The target was a DUF2887 domain-containing protein.

Target sequence: MEYLYYLANASLTLRIVEYLHAHPQIPLDFISVINLIDGWVVRIKMKYPLPLQREGDFRAYLNELGFYYQPPKRIAIALHDLEAGQSPTKVMERYQVVVVSHGNPEQEEIEAFREQFIERLGYCPQHMV

Starting minibinder sequence: NFILFLQDSATGNVYAPPVPEEELDEYLEAAREFAAEHGLELEVFRLEEGDRTYTPTPIDIKSQ

Folding the sequences together gives this model.
């Protein structure tokens, strides 16, 4: 089971990433994040389907943040190559896409990264809003 | 142009959206410290905006 959504900015993308890690009952396999010139694409792969009620709630949440995305073939192949284990660097060069994140990093790593950047700079970068 | 910091862990890379190129010096030391503290592999790319795509070019961040 997978979800593929288009988001207007990095802050909406980060909210989805944080939501998934804050809800461990969601059987997350991995997340892929691609930056396009005019937006963000997030692929959410589940290990197994959610129960119907929770699936409806999750779709409602995603629809509040962005829109269902139908990828062109170039993007679809890039996403599948990432799932198959191709490195982000090779996928970026081969398909001319920017792979910002792929995998299932631990929640603590994400929180520590954000805190170190915010603490060091004293603000959250505007493009992350 | 933009800068992308990729910090790989055992389970994937840590989310770090691209930043404007003029901010490279502001983020680079923090990125190095984070990667060292957590045992991550850090790779840095310059993203040049093309017609409809970005072209990533690695930046050599190893000193000497």
């Amino acid at each position: 089971m997978e979800y593929l959504y288009y988001l207007a900015n990095a802050s909406l993308t980060l909210r989805i990433v944080e939501y998934l890690h804050a809800h461990p009952q969601i059987p997350l396999d991995f997340i892929s994040v691609i930056n396009l010139i005019d937006g963000w694409v997030v692929r959410i792969k589940m290990k197994y389907p959610l129960p119907l009620q929770r699936e409806g709630d999750f779709r409602a949440y995603l629809n509040e943040l962005g829109f269902y995305y139908q990828p062109p073939k170039r993007i679809a192949i890039a996403l599948h190559d990432l799932e198959a284990g191709q490195s982000p660097t090779k996928v970026m060069e081969r398909y001319q896409v920017v792979v910002v994140s792929h995998g299932n990093p631990e929640q603590e790593e994400i929180e520590a990264f954000r805190e170190q950047f915010i603490e060091r700079l004293g603000y959250c970068p505007q493009h992350m809003v | 142009n933009f800068i992308l910091f990729l910090q790989d862990s055992a389970t994937g890379n840590v989310y770090a959206p691209p930043v404007p190129e003029e901010e490279l010096d502001e983020y680079l030391e923090a990125a190095r410290e984070f990667a060292a503290e957590h045992g991550l592999e850090l790779e840095v790319f310059r993203l040049e905006e093309g017609d409809r795509t970005y072209t990533p070019t690695p930046i050599d961040i190893k000193s000497q």

Every structure and every effect on binding described here was predicted computationally rather than measured.

## Mutant 1: N1M and Y15L

With N1M and Y15L, predicted binding was essentially unchanged. Binder Tyr15, on the second strand, had rested against target Leu14, Val100 and Ser101. The smaller leucine met target Phe113 instead, as did binder Pro17, so one set of hydrophobic contacts may have compensated for another. Neither residue at position 1 engaged the target consistently. The starting design remained the running best.

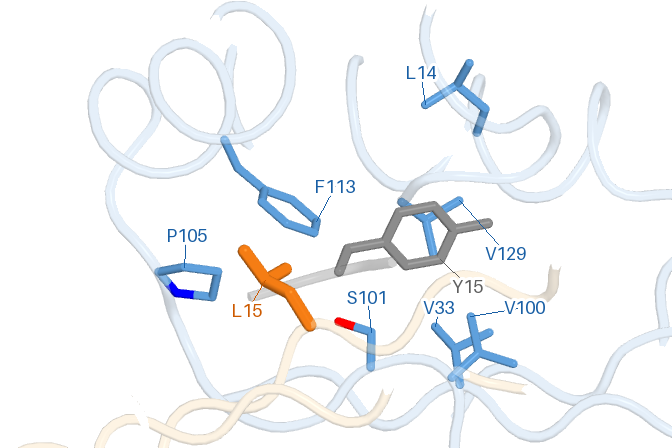
Y15L near target Leu14, Val100, Ser101 and Phe113, with the old side chain in gray, the new one in orange and target residues in blue. Throughout, dashed lines are the polar contacts of just the one model drawn; the discussion ignores those that don't recur across predictions.

## Mutant 2: F5L, F34Y and E43N

The combination of F5L, F34Y and E43N scored far below the running best. Phe34, on the binder helix, had lain against target Ala112, Phe113 and Gln116, and Glu43, on the third strand, had hydrogen-bonded to target Thr89. Binder Phe5 had no stable contact. The mutant could not be placed reliably, so a poorly accommodated tyrosine hydroxyl or an asparagine too short for the hydrogen bond were only possible explanations.

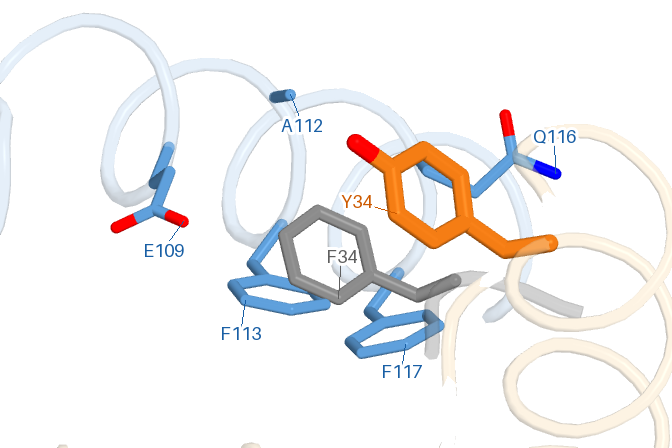
F34Y beside target Ala112, Phe113 and Gln116.

## Mutant 3: N13A, V14F and L47T

Predicted binding was reduced by N13A, V14F and L47T. On the binder's second strand, Asn13 had formed hydrogen bonds with target Ser101 and His102, and Val14 had touched target Phe113. Leu47, on the third strand, had met target Val98. Alanine cannot form side-chain hydrogen bonds, phenylalanine needs more room and threonine offers less nonpolar surface, but without a dependable model these effects could not be separated.

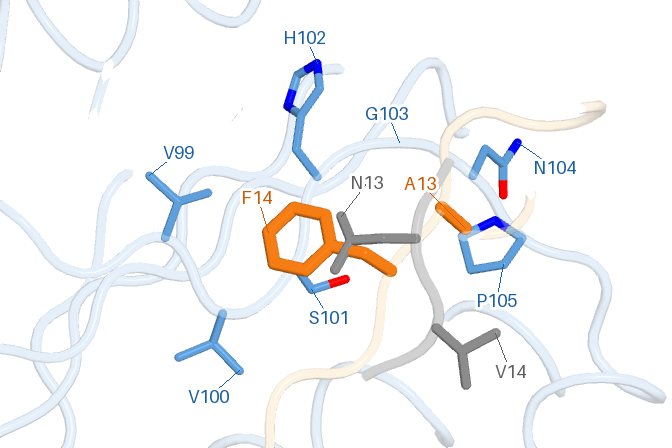
V14F and N13A, with the mutant laid onto the earlier design's pose, near target Ser101, His102 and Asn104.

## Mutant 4: T11S, P17L and F45Y

The mutant carrying T11S, P17L and F45Y was predicted to bind worse. In the binder loops, Thr11 had shared a backbone hydrogen bond with target Asn104, and Pro17 had contacted target Ala10 and Met128. Binder Phe45, on the third strand, had covered target Thr89 and Met92. The new arrangement was uncertain, although losing proline may have loosened the loop, and the added hydroxyl may have been ill suited to the methionine surface.

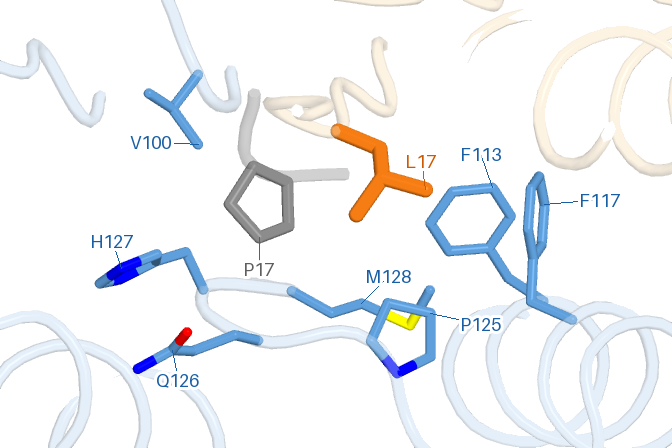
P17L near target Phe113, His127 and Met128.

## Mutant 5: H38Y, F45T and Y54W

Together, H38Y, F45T and Y54W greatly reduced predicted binding, and no trustworthy complex emerged. Binder Tyr54, on the fourth strand, had occupied a hydrophobic patch of target Leu36, Ile37 and Val98, where tryptophan may have been too bulky. Threonine at position 45 also removed the ring that had covered target Met92. His38, on the binder helix, had no persistent contact to lose.

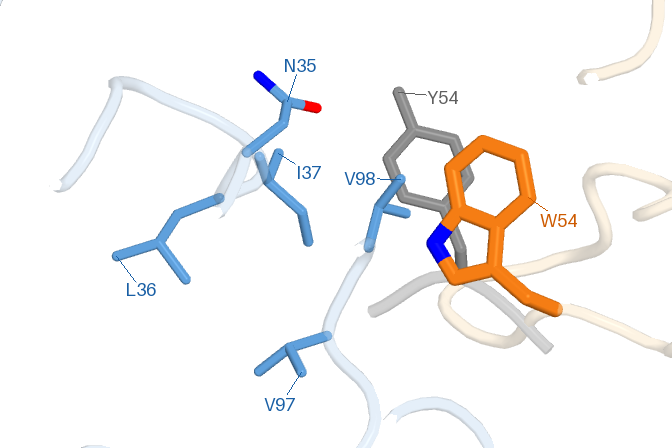
Y54W beside target Leu36, Ile37 and Val98.

## Mutant 6: E33R and F45V

The pair E33R and F45V scored below the running best. Glu33, on the binder helix, had formed a salt bridge with target Arg120, so arginine would be expected to turn attraction into repulsion. Valine at position 45 offered less surface to target Thr89 and Met92. Both explanations were tentative because the mutant's position on the target was unresolved.

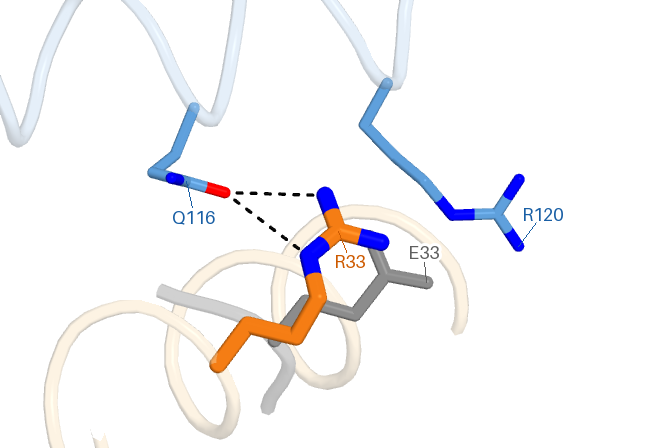
E33R with target Gln116 and Arg120.

## Mutant 7: P18I and R52V

With P18I and R52V, predicted binding was improved. In one binder loop, Pro18 had contacted target Trp40 and Val100 and made a backbone hydrogen bond to target His127, whereas isoleucine lay against target Asn35 and Val100. In another, Arg52 had only grazed target Ile37, whereas valine formed a hydrogen bond with it, backbone to backbone. Binder Ile3, Gln7 and Val14 also gained contacts with target Val100, Pro88 and Ser101, respectively.

Both new residues are β-branched and favor extended backbones, which may have helped the loops fit along the target's strands, although neither was tested alone. This mutant became the running best, and both substitutions were carried forward.

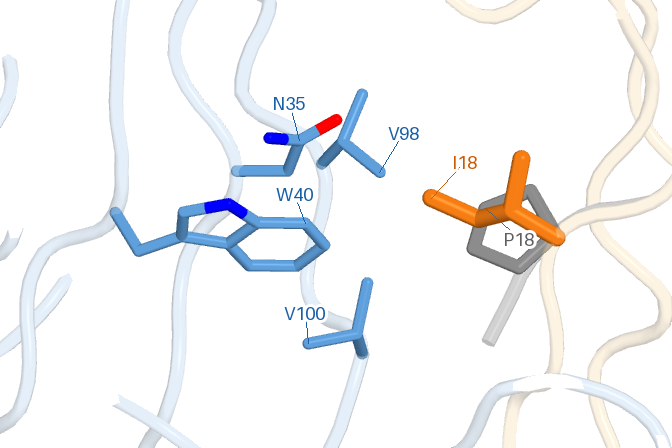
P18I among target Asn35, Trp40, Val98 and Val100.

## Mutant 8: I18F, T53V and Y54F

Adding I18F, T53V and Y54F gave a mutant that scored below the new running best. Binder loop residue Thr53 had hydrogen-bonded to target Arg74 and the backbone of target Gln96, and valine keeps its shape but lacks its hydroxyl. Binder Tyr54, against target Asn35, Leu36 and Ile37, also lost a hydroxyl, while phenylalanine at position 18 may have crowded target Val100. The modelled complex was too uncertain to distinguish these possibilities.

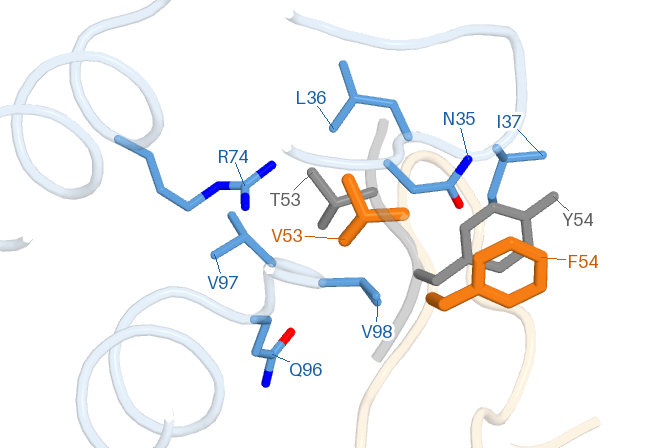
Y54F and T53V near target Leu36, Ile37, Arg74 and Gln96.

## Mutant 9: F45I and L47S

The mutant with F45I and L47S was predicted to bind much worse. On the binder's third strand, Phe45 had spanned target Thr89, Met92 and Glu93, and Leu47 had met target Val98. No reliable placement was found, but both substitutions reduced the nonpolar surface on the same face of the strand, probably leaving this patch poorly covered.

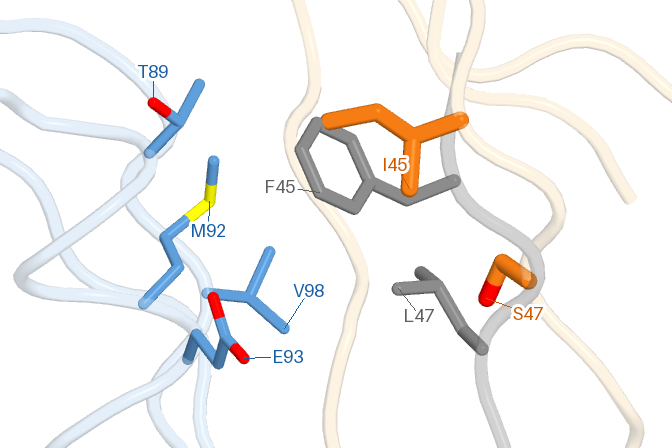
F45I and L47S opposite target Thr89, Met92, Glu93 and Val98.

## Mutant 10: F5I and F34Y

F5I and F34Y reduced predicted binding. In the running best, Phe5 on the first strand reached target Pro88, Thr89 and Met92, but isoleucine missed Pro88. Binder Tyr34 retained target Phe113 and Gln116 while losing Ala112. Elsewhere, binder Val14 lost target Ser101, binder Glu29 replaced Glu33 in lying against target Arg120, and new contacts formed with target Phe117 and Leu121. The gains apparently did not offset the losses.

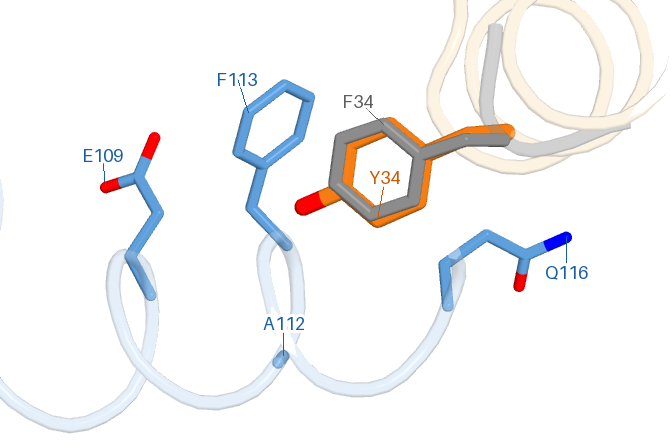
F34Y near target Glu109, Ala112, Phe113 and Gln116.

## Mutant 11: F5Y and N13H

The F5Y and N13H mutant scored below the running best, and its bound arrangement was unclear. Tyrosine added a polar group to the ring that had rested on target Pro88, Thr89 and Met92. Binder Asn13 had touched target Pro105 and hydrogen-bonded to the backbone of target Asn104, a geometry that the larger histidine may not have reproduced.

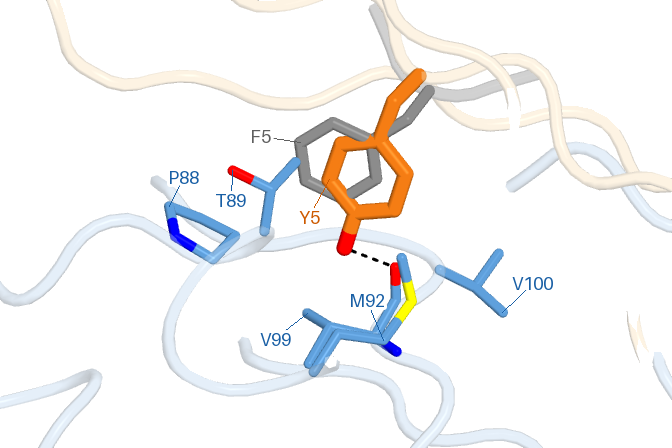
F5Y beside target Pro88, Thr89 and Met92.

## Mutant 12: A31T, D51L and P56L

After A31T, D51L and P56L, the binder was predicted to bind worse. Pro56, on its fourth strand, had contacted target Met92 and Gln96, but leucine kept only Met92. Binder positions 31 and 51 remained peripheral. Although binder Tyr54 gained contacts with target Asn35 and Val98, binder Ile3 left target Val100, and the hydrogen bonds from binder Val52 to target Ile37 and from binder Thr53 to target Arg74 disappeared. The leucines flanking this loop may have shifted it.

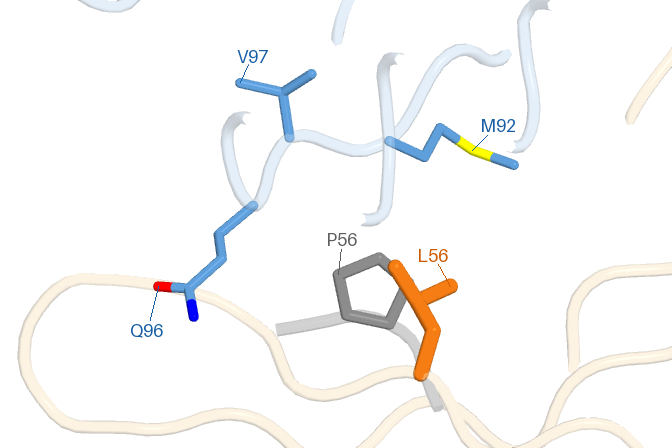
P56L with target Met92, Gln96 and Val97.

## Mutant 13: I3W, E26A and A30E

Predicted binding was sharply reduced with I3W, E26A and A30E. Ile3, on the binder's first strand, had contacted target Val100. On the binder helix, Ala30 had sat against target Phe117 and Arg120, while Glu26 only brushed target Leu121 and Tyr123. A bulky tryptophan or a carboxylate beside the target's phenyl ring could have spoiled the fit, but there was no dependable structure to confirm either.

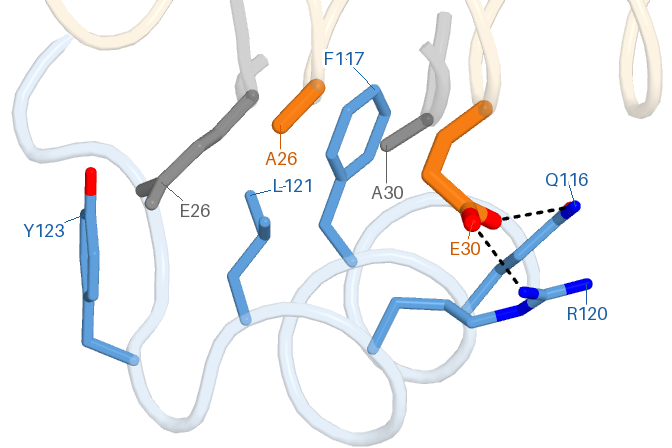
A30E and E26A near target Phe117, Arg120, Leu121 and Tyr123.

## Mutant 14: N1M, I3L and H38R

The combination of N1M, I3L and H38R scored far above the running best. Binder Leu3 exchanged isoleucine's contact with target Val100 for target Met92 and Val98, and binder Glu29 gained contact with target Arg120. Position 1 still had no consistent partner, and Arg38, like histidine, only skimmed target Ala112. Leucine's different branching may have filled the hydrophobic patch better, but I3L was not isolated, and these modest changes did not fully explain so large a gain. All three substitutions were carried forward in the new running best.

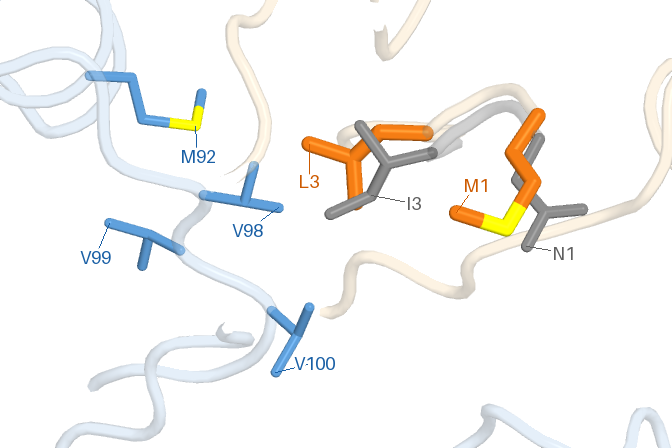
I3L and N1M with target Met92, Val98 and Val100.

## Mutant 15: P17Y and A30D

The P17Y and A30D mutant was predicted to bind much worse. Binder Tyr17 kept proline's contacts with target Phe113 and Met128 and added Phe117. Binder Asp30 formed a salt bridge with target Arg120 but lost alanine's contact with Phe117. Binder Glu29 also left Arg120, and binder Glu33 lost its hydrogen bond to target Gln116. The new interactions may have been outweighed by the cost of burying a charge or of losing proline's rigidity.

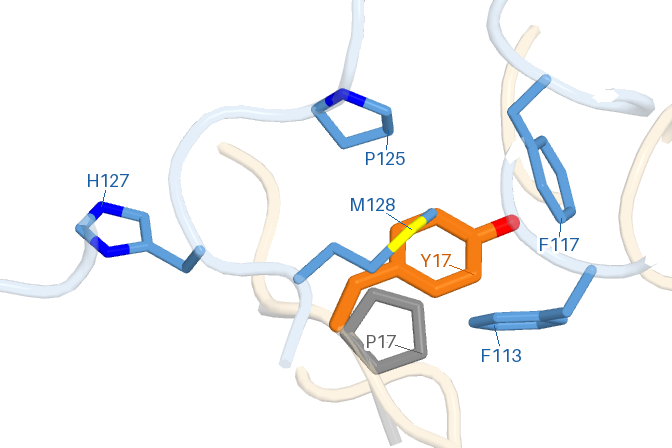
P17Y among target Phe113, Phe117 and Met128.

## Mutant 16: E23R and D51M

E23R and D51M greatly reduced predicted binding. On the binder helix, Arg23 hydrogen-bonded to target Tyr123, as glutamate had, and also lay against it, while binder Glu26 gained target Leu121. Binder Met51, like aspartate, scarcely reached target Ile37. However, binder Thr53 lost its hydrogen bond to target Arg74, and both it and binder Pro56 lost target Val97. Asp51 may therefore have helped shape the loop despite having little direct contact.

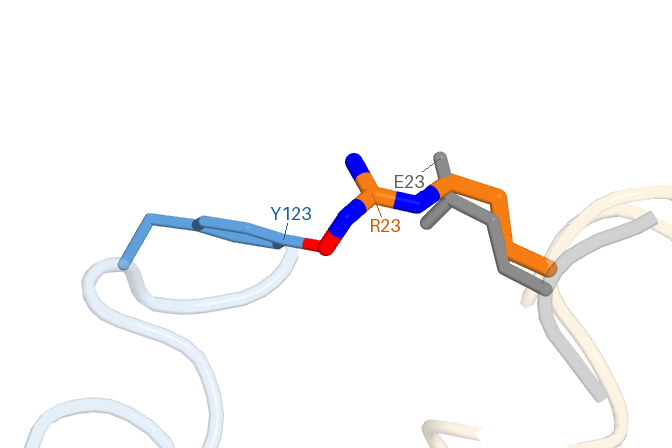
E23R beside target Tyr123.

## The resulting design and the target's preferences

Mutant 14 was the best design overall. It carried N1M, I3L, P18I, H38R and R52V, had a confidently modelled interface, and was predicted to bind far better than the starting design.

Final sequence: MFLLFLQDSATGNVYAPIVPEEELDEYLEAAREFAAERGLELEVFRLEEGDVTYTPTPIDIKSQ

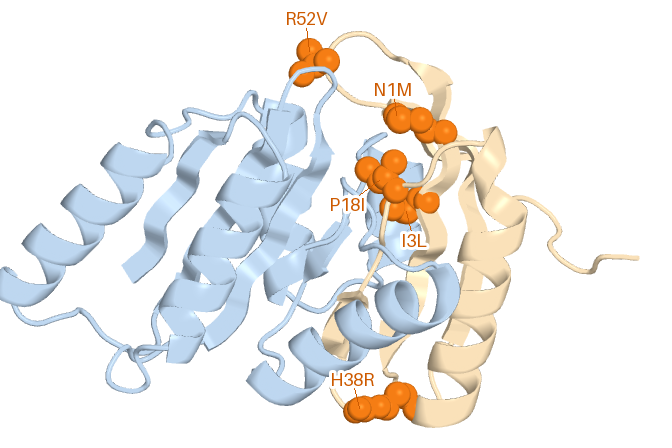
The whole final complex, with the target in pale blue, the binder in pale orange and the side chains that differ from the start as orange spheres.

Because substitutions were always made together, preferences at individual positions remained inferences. The predictions favored nonpolar coverage of target Pro88, Thr89, Met92 and Val98 by binder Leu3, Phe5, Phe45 and Leu47, with Ile18 against target Val100. Along the target helix bearing Phe113, Phe117 and Arg120, they favored aromatic residues at binder positions 27 and 34, a small uncharged residue at 30 and an acid at 33. Backbone hydrogen bonds joined binder Val14, Ala16 and Val52 to target His102, Val100 and Ile37, respectively. The small polar binder residues Asn13 and Thr53 added further hydrogen bonds, and binder Tyr54 covered target Leu36 and Ile37.

The predictions disfavored mutants that replaced binder Phe5 or Phe45, made position 47 polar, placed larger aromatic residues at 3, 18 or 54, put an acid at 30 or reversed the charge at 33. They also favored retaining binder Pro17, Asp51 and Pro56, which may have held neighboring residues in position to meet the target.